Designing a minibinder against a Bacteroidota peptidase A2 protein

How does a small protein complement a surface where greasy side chains lie beside charged groups and exposed backbone? Burying hydrocarbon is generally favorable, but a polar group stripped of water needs a new partner. That was the problem posed by our target, a peptidase A2 domain-containing protein from Bacteroidota. Every structure and binding change here was computed by a model assessing predicted interfaces, and none was measured.

The target sequence, possibly one domain of the protein, was: MTSLKLIQLNFSTGGYNLLARVIINGKPALFLVDTGSAQTVLDTDHMQKFVSQTELKRNARKNLAPGSTSVYSYIANIETLEIGSIVIKDYKATAVDLSHINRAFRGMGNPQVDGLLGCDLLRHCKATLKFEERVLELGALVEPTEAAQNAIIE

The starting minibinder, of 69 residues, was: NIYVEIFYLLGSLFGGSYKVLSEFLKKKFGGKTAEEARAILEKMEPDEVWKYMKDFFDSPEMQAVIKAN

The two are predicted to dock like this:
């Protein structure tokens, strides 16, 4: 069992949000804990901090079909995603536009978020959210099967 | 539809924002509840959903909720 301390944002209108510090490809990232979302996502504008230009170009080509729009989601491979002491290899992250959430946060002087931490990873890590203590407790995972299936042979 | 999830997340970030979301959707969809509107939005193309979300974000009521924080 490992614990990850969360950042609590309190808003004067009674809103309540928890942020988790994670590490994506060795770089620090800030995720909004989102128990209402089935999947974890990265912000499209922030993705370039974490993935290679080759990966960015590959995903851009996949999404530029004729008749396509400017609003897309696409898949980025994350070689290493660290949540507390848990390490997930070769995670396929969905990238979506989180600009409206970040604009709302910026107007109040709050941190910008790089992504949403959704139920797929919360369940995979056997997370327990201790709301009062502002802690995410994680079960010890020896080897996640889907991450192992997506791993590049060493 | 991930954009519908983001839209409704935006409506849940602040105290009072879900009431504003519900009223916005009721106006846009001829009196439908937020739940009924979600079913319609889930069938839309991503850029159309994003346009509704942008209109909601830019609405005076939603901007007032944001500013109050």
């Amino acid at each position: 069992m490992t614990s990850l301390k969360l950042i609590q944002l309190n808003f004067s209108t009674g809103g309540y949000n928890l942020l988790a510090r994670v590490i994506i490809n060795g770089k620090p990232a800030l995720f909004l804990v989102d128990t209402g979302s089935a999947q974890t996502v990265l912000d499209t504008d922030h993705m370039q901090k974490f993935v290679s230009q080759t990966e960015l170009k590959r995903n851009a080509r996949k999404n530029l079909a004729p008749g396509s729009t400017s609003v897309y989601s696409y898949i980025a491979n994350i070689e290493t995603l660290e949540i507390g002491s848990i390490v997930i290899k070769d995670y396929k992250a969905t990238a979506v536009d989180l600009s409206h959430i970040n604009r709302a946060f910026r107007g109040m002087g709050n941190p910008q978020v790089d992504g949403l931490l959704g139920c797929d990873l919360l369940r995979h890590c056997k997370a327990t959210l201790k709301f009062e203590e502002r802690v995410l407790e994680l079960g010890a995972l020896v080897e996640p099967t889907e991450a192992a299936q997506n791993a590049i042979i060493e | 539809n991930i954009y519908v999830e983001i839209f409704y997340l935006l409506g849940s970030l602040f105290g009072g924002s879900y009431k504003v979301l519900s009223e916005f959707l009721k106006k846009k969809f001829g009196g439908k509840t937020a739940e009924e509107a979600r079913a319609i939005l889930e069938k839309m193309e991503p850029d159309e959903v994003w346009k509704y979300m942008k209109d909601f974000f830019d609405s005076p009521e939603m901007q007032a909720v944001i500013k109050a924080n």

The binder's first helix ran across the target's Leu32, Val41, Val96, Leu98, Ile101 and Leu116, passing a loop bearing Asp34 and Ser37. Its fourth helix met the target helix containing His100 and Ala104, and its tail reached the target loop from Phe11 to Thr13. Each variant was made from the running best, initially this design.

1. We began with Y3S and I6T, both in the first helix. Binder Tyr3 had rested on target Val71 and hydrogen-bonded to the backbone of Tyr72 and Ser73, while Ile6 lay against target Val96 and Leu98. With these mutations engineered in, the target was predicted to find the binder a looser partner, and both were dropped. The variant could not be placed reliably, so its contacts were unknown. Shrinking two side chains plausibly cost nonpolar packing, but their effects could not be separated.

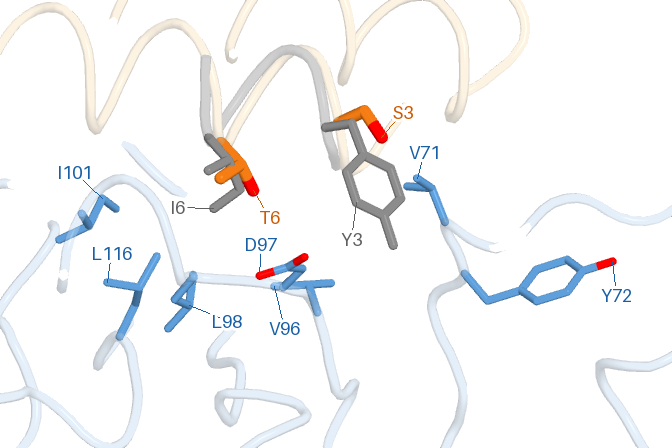
Y3S and I6T are laid onto the earlier pose near target Val71, Tyr72, Val96 and Leu98, with old side chains gray, new ones orange and target residues blue. Here and below, any dashes link polar atoms that lie close in one sampled model; the text follows the consensus of the predictions, so the two can differ.

2. Next came D47Y and N69H. Asp47, in the binder's fourth helix, had grazed target Thr69 and Val71. The terminal Asn69 had touched target Phe11, Thr13 and Met108, hydrogen-bonding to Ser12 and Thr13. With both mutations included, the binder was expected to track the running best closely, and neither was kept. Tyr47 settled against Val71, while His69 retained only Met108. New packing may have offset the lost hydrogen bonds, or neither mattered much.

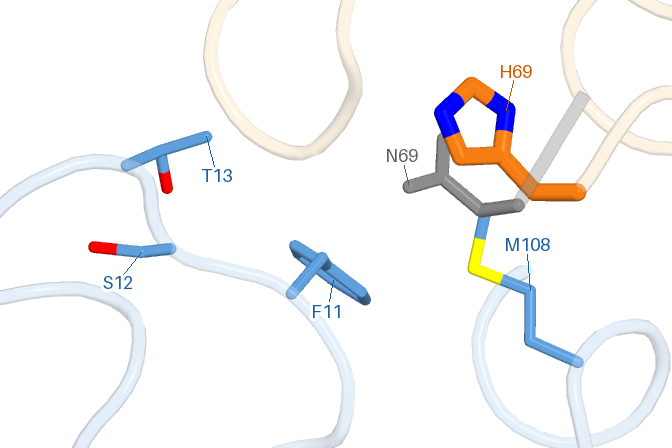
N69H is shown with target Phe11, Ser12, Thr13 and Met108.

3. W50F changed a fourth-helix tryptophan that had leaned on target Val71 and His100. Upon this mutation, the modelled complex formed about as readily, so the starting design stayed. Phe50 lay against target Asp97 and His100, and binder Asn69 lost its contacts with target Thr13. A smaller aromatic ring apparently sufficed here.

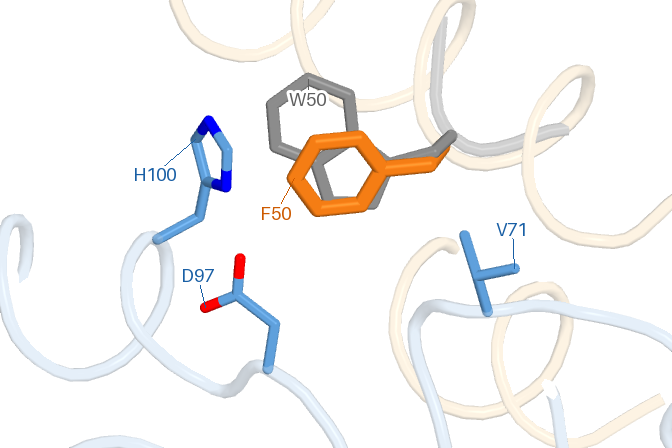
W50F is shown with target Val71, Asp97 and His100.

4. E5H replaced a first-helix glutamate that had hydrogen-bonded to target Ser37. Versus the running best, this variant was predicted to bind far better, and it took over that role. His5 hydrogen-bonded to target Asp34 and nestled against that residue, Gly36 and Ser37. Consider the charges: glutamate had put one carboxylate near another. Histidine probably relieved that repulsion while giving the aspartate a well-placed hydrogen-bond donor.

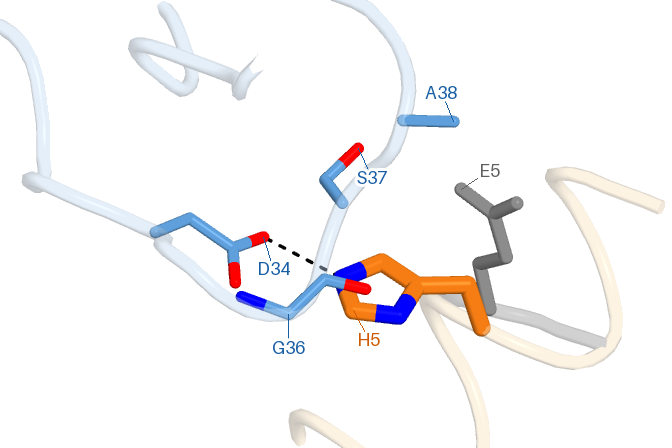
E5H is shown with target Asp34, Gly36, Ser37 and Ala38.

5. L9E and I66Q came together. Leu9, in the first helix, had contacted target Ile101 and Leu116, and Ile66, in the fifth, had covered target Ala104. Carrying both, the binder formed a far weaker computed interaction than the running best, and the pair was discarded. No trustworthy arrangement of the complex emerged. Burying a carboxylate among hydrocarbons seemed a likely penalty, although Gln66 could also have contributed.

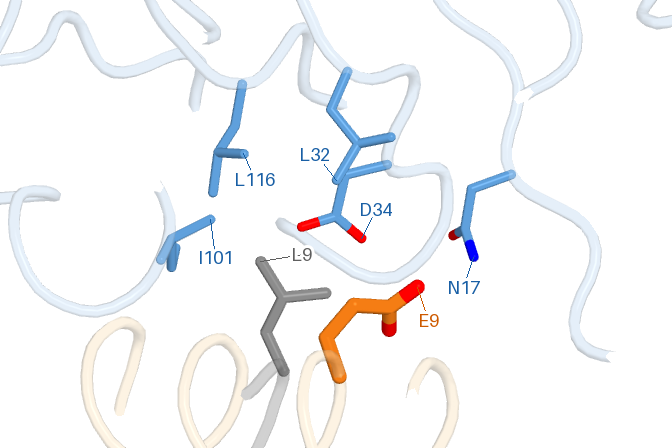
L9E is shown with target Leu32, Asp34, Ile101 and Leu116.

6. Y3E and L13H altered opposite ends of the first helix. In the running best, Tyr3 touched target Val71 and Val96 and hydrogen-bonded to Ser73, while Leu13 sat against target Ile101 and Phe105. Given these mutations, the target was predicted to find the binder a much looser partner, and neither went forward. Glu3 only brushed target Ser70 and Ser73, and His13 left its hydrophobic partners, hydrogen-bonding to target Asn17. Both positions lost nonpolar packing, so either could have been responsible.

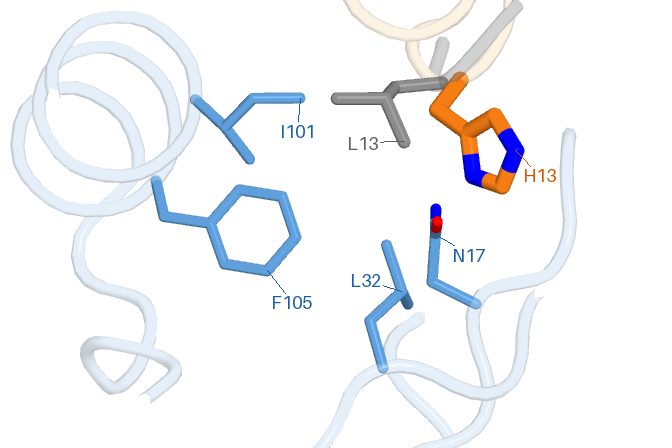
L13H is shown with target Asn17, Leu32, Ile101 and Phe105.

7. I2W and I6T replaced two first-helix isoleucines, Ile2 having touched target Val41, and Ile6 target Val96 and Leu98. As long as both were included, the binder was expected to underperform the running best, which stayed in place. The binder shifted on the target. Trp2 spread over target Ser37, Ala38, Val41 and Tyr72, hydrogen-bonding to the last, and Thr6 bonded to target Asp34 while His5 lost its own bond there. The new contacts apparently did not repay the disruption around positions 5 and 6.

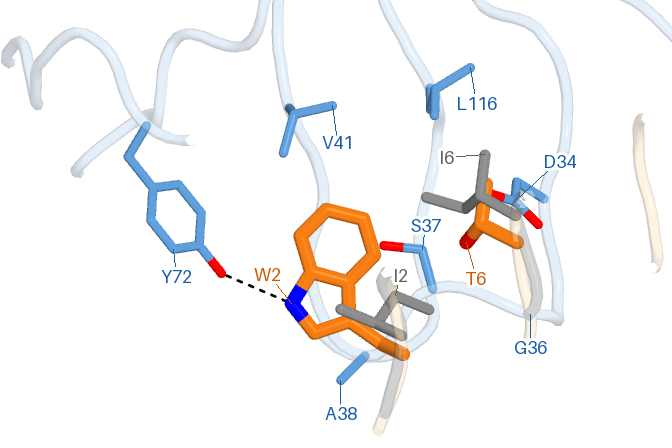
I2W and I6T are shown near target Asp34, Ser37, Val41 and Tyr72, with the old binder laid onto the new pose.

8. H5L exchanged the histidine that had bonded to target Asp34 and fitted against Gly36 and Ser37. Upon this mutation, the modelled complex formed far less readily, so histidine stayed. Leu5 touched only Ser37. Leucine, like histidine, avoids a negative charge, which suggested that removing the original glutamate was only part of the story: Asp34 seemed to need a polar partner.

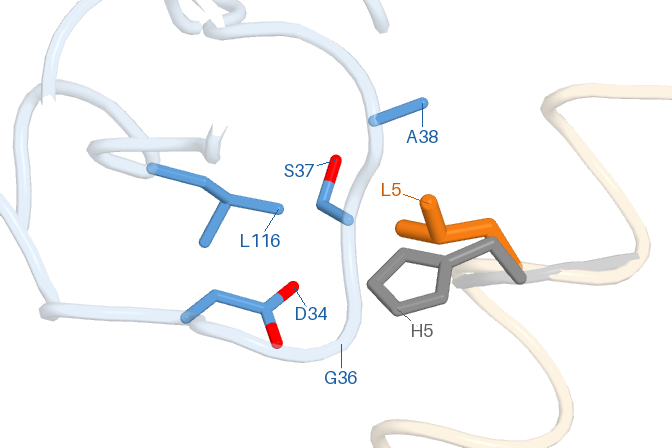
H5L is shown with target Asp34, Gly36, Ser37 and Leu116.

9. H5R put arginine in place of that same partner of target Asp34. Versus the running best, it was predicted to bind worse, and it was set aside. Yet Arg5 made a salt bridge to Asp34, hydrogen-bonded to the target's Gly36 backbone and touched Ser37. Those contacts did not explain the loss. Perhaps the long, charged side chain cost more to immobilize and strip of water than a compact ring.

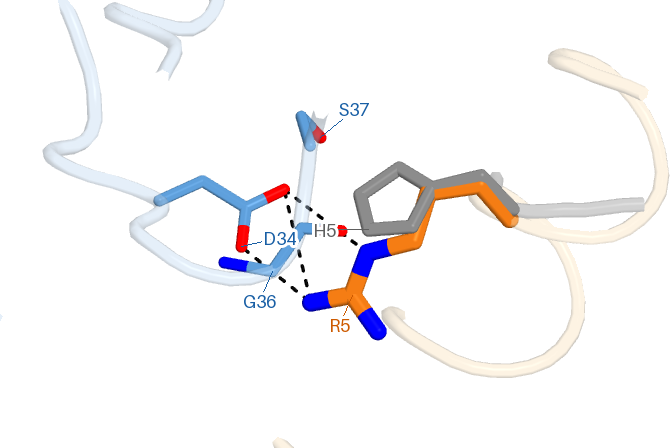
H5R is shown with target Asp34, Gly36 and Ser37.

10. L13K changed only the first-helix leucine that rested on target Ile101 and Phe105. Carrying it, the binder made a far weaker predicted interaction than the running best, and leucine was retained. Lys13 hydrogen-bonded to target Asn17 and gave up both hydrophobic neighbors, much as His13 had. A polar bond to Asn17 thus appeared a poor exchange for covering that greasy patch.

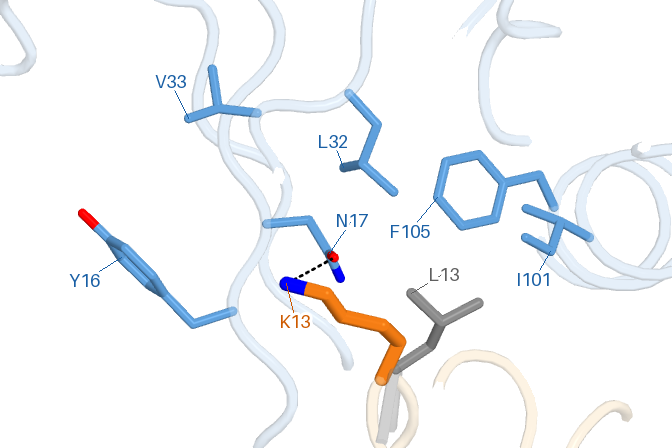
L13K is shown with target Asn17, Leu32, Ile101 and Phe105.

11. Y3S returned alongside H5Q. Binder Tyr3 had engaged target Val71, Ser73 and Val96, and His5 the target's Asp34 loop. With these engineered in, the target was expected to find the binder a looser partner, and both were left behind. Ser3 made no lasting contact, and Gln5 merely skimmed target Ser37, Ala38 and Gln39. Glutamine can donate hydrogen bonds but did not engage Asp34, hinting that geometry mattered, although losing the tyrosine may have shared the blame.

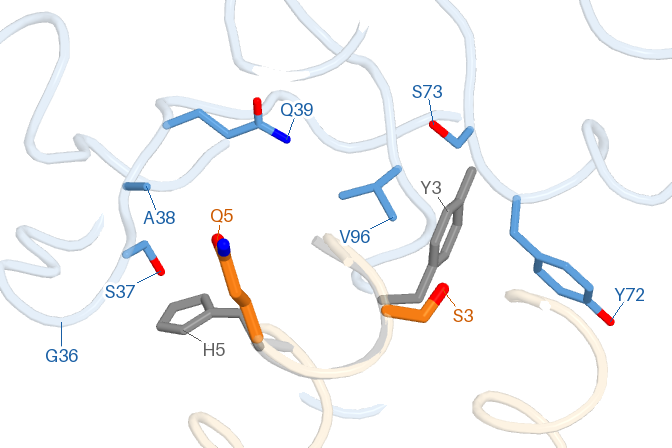
Y3S and H5Q are shown with target Ser37, Gln39, Ser73 and Val96.

12. Y3V and I6Y effectively moved an aromatic ring one turn along the first helix. Tyr3 had met target Val71, Ser73 and Val96, and Ile6 target Val96 and Leu98. With both included, predicted binding tracked the running best closely, and the pair was not adopted. Val3 had no persistent partner, but Tyr6 lay against target Leu98, His100 and Ile101, hydrogen-bonding to His100 and the Asp97 backbone. Binder Asp58 also gained a salt bridge to target Arg103. These gains may have balanced a loss at position 3.

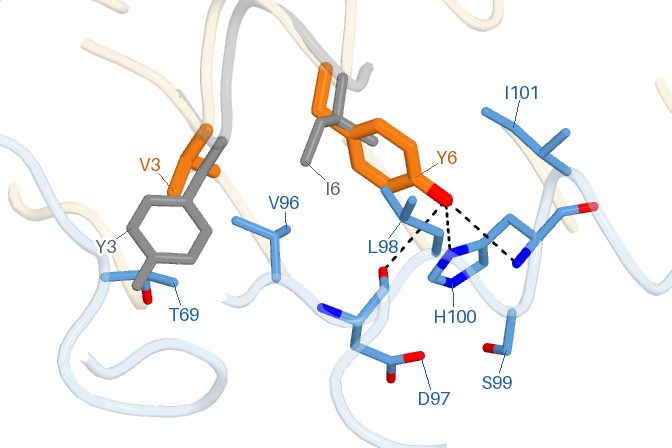
Y3V and I6Y are shown with target Val96, Asp97, Leu98, His100 and Ile101.

13. W50F reappeared with M53Q, both in the fourth helix. Trp50 by now rested on target Val71 and Asp97, and Met53 on target His100. Upon these mutations, the modelled complex formed more readily, and this variant became the running best. Phe50 contacted Asp97 and His100, while Gln53 stayed against His100 and added a hydrogen bond to it. Since W50F alone had been neutral, that bond was the likelier explanation. However, the earlier comparison preceded E5H, and the two mutations could have cooperated.

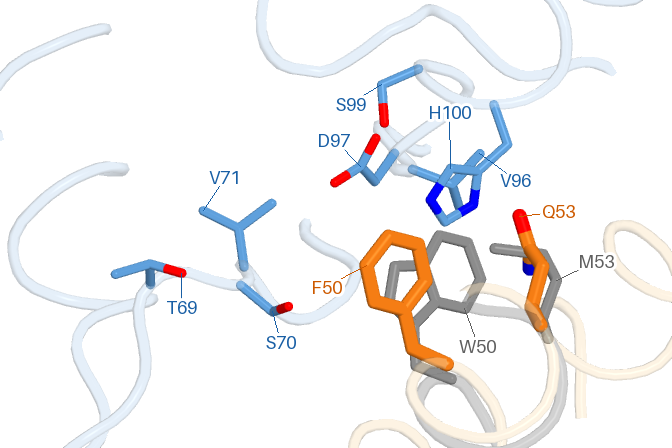
W50F and M53Q are shown with target Val71, Asp97 and His100.

14. N69Q lengthened the binder's terminal side chain, which had touched target Phe11, Thr13 and Met108 and bonded to Ser12 and Thr13. Versus the running best, it was predicted to bind about equally well, and asparagine stayed. Gln69 kept the same neighbors with somewhat rearranged hydrogen bonds, suggesting that the tail could accommodate either amide.

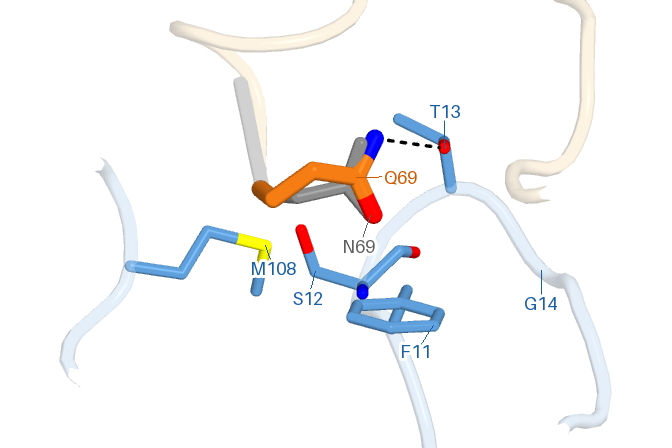
N69Q is shown with target Phe11, Ser12, Thr13 and Met108.

15. L13M replaced the first-helix leucine that covered target Ile101 and Phe105 and bonded through its backbone to Asn17. Carrying methionine, the binder formed a computed interaction that roughly matched the running best, and the mutation was not kept. Met13 lost the backbone bond but preserved both hydrophobic contacts. Set beside lysine and histidine, it suggested that nonpolar coverage was what counted here.

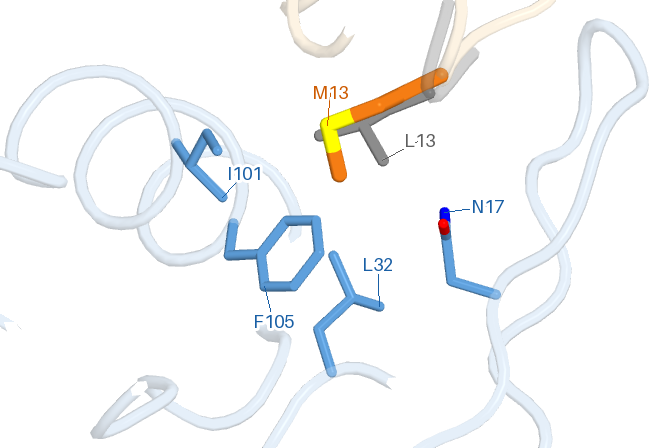
L13M is shown with target Asn17, Leu32, Ile101 and Phe105.

16. K54E was paired with V65I. Lys54, in the fourth helix, had lain against target His100, while Val65, in the fifth, had no consistent target contact. With both engineered in, the target was predicted to find the binder a tighter partner, and both were kept. Glu54 still touched His100, Ile65 just grazed target Thr13, and binder Tyr3 regained a hydrogen bond to target Ser73. These small changes did not clearly explain the gain. Glutamate may have suited the region around target His100 and Arg103 electrostatically, or isoleucine may have steadied the binder, but neither was tried alone.

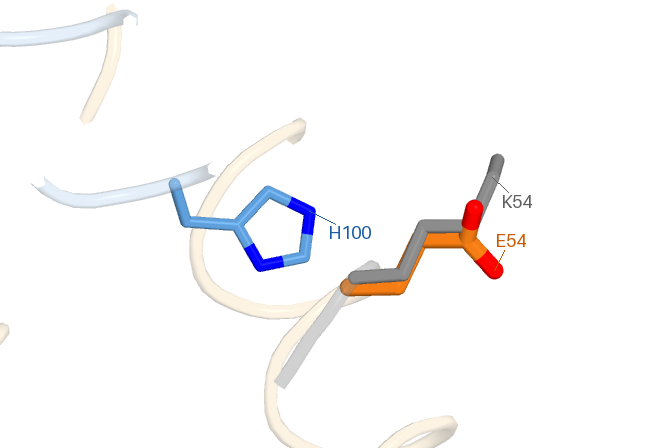
K54E is shown with target His100.

That last variant was the best overall. It carried E5H, W50F, M53Q, K54E and V65I, and was predicted to bind far better than the starting design.

Its sequence was: NIYVHIFYLLGSLFGGSYKVLSEFLKKKFGGKTAEEARAILEKMEPDEVFKYQEDFFDSPEMQAIIKAN

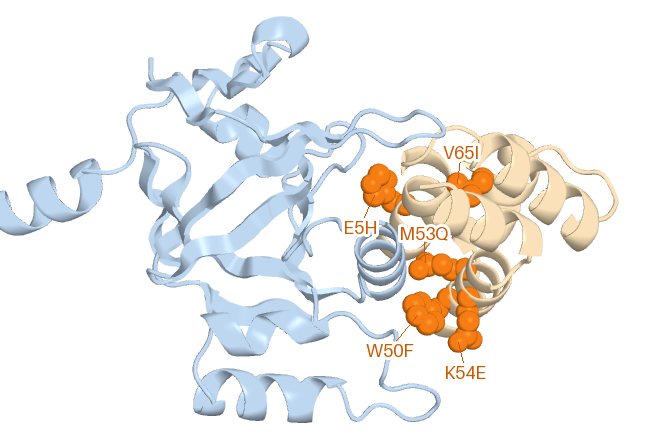
The whole final complex is shown with the target pale blue, the binder pale orange and the side chains that differ from the start as orange spheres.

So what did this target want? Most clearly, the predictions favored histidine at binder position 5, a compact hydrogen-bonding partner for target Asp34. Around it they favored a hydrophobic helix face, with positions 2, 6, 9 and 13 covering target Val41, Val96, Leu98, Ile101, Phe105 and Leu116. Leucine or methionine served at 13, and Tyr3 was replaced without loss only when position 6 became tyrosine. Facing target His100, they favored an aromatic ring at 50, glutamine at 53 and glutamate at 54, the last accompanied by isoleucine at 65. Binder Leu10, Phe14 and Phe57 supplied further packing but were never varied, while position 69 appeared tolerant.

The predictions argued against glutamate, leucine or arginine at 5 and lysine at 13. Less certainly, because the mutations came in pairs, they also disfavored tryptophan at 2, serine or glutamate at 3, glutamine at 5 or 66, threonine at 6, glutamate at 9 and histidine at 13. Overall, they favored adding polar partners where the hydrophobic packing could stay intact.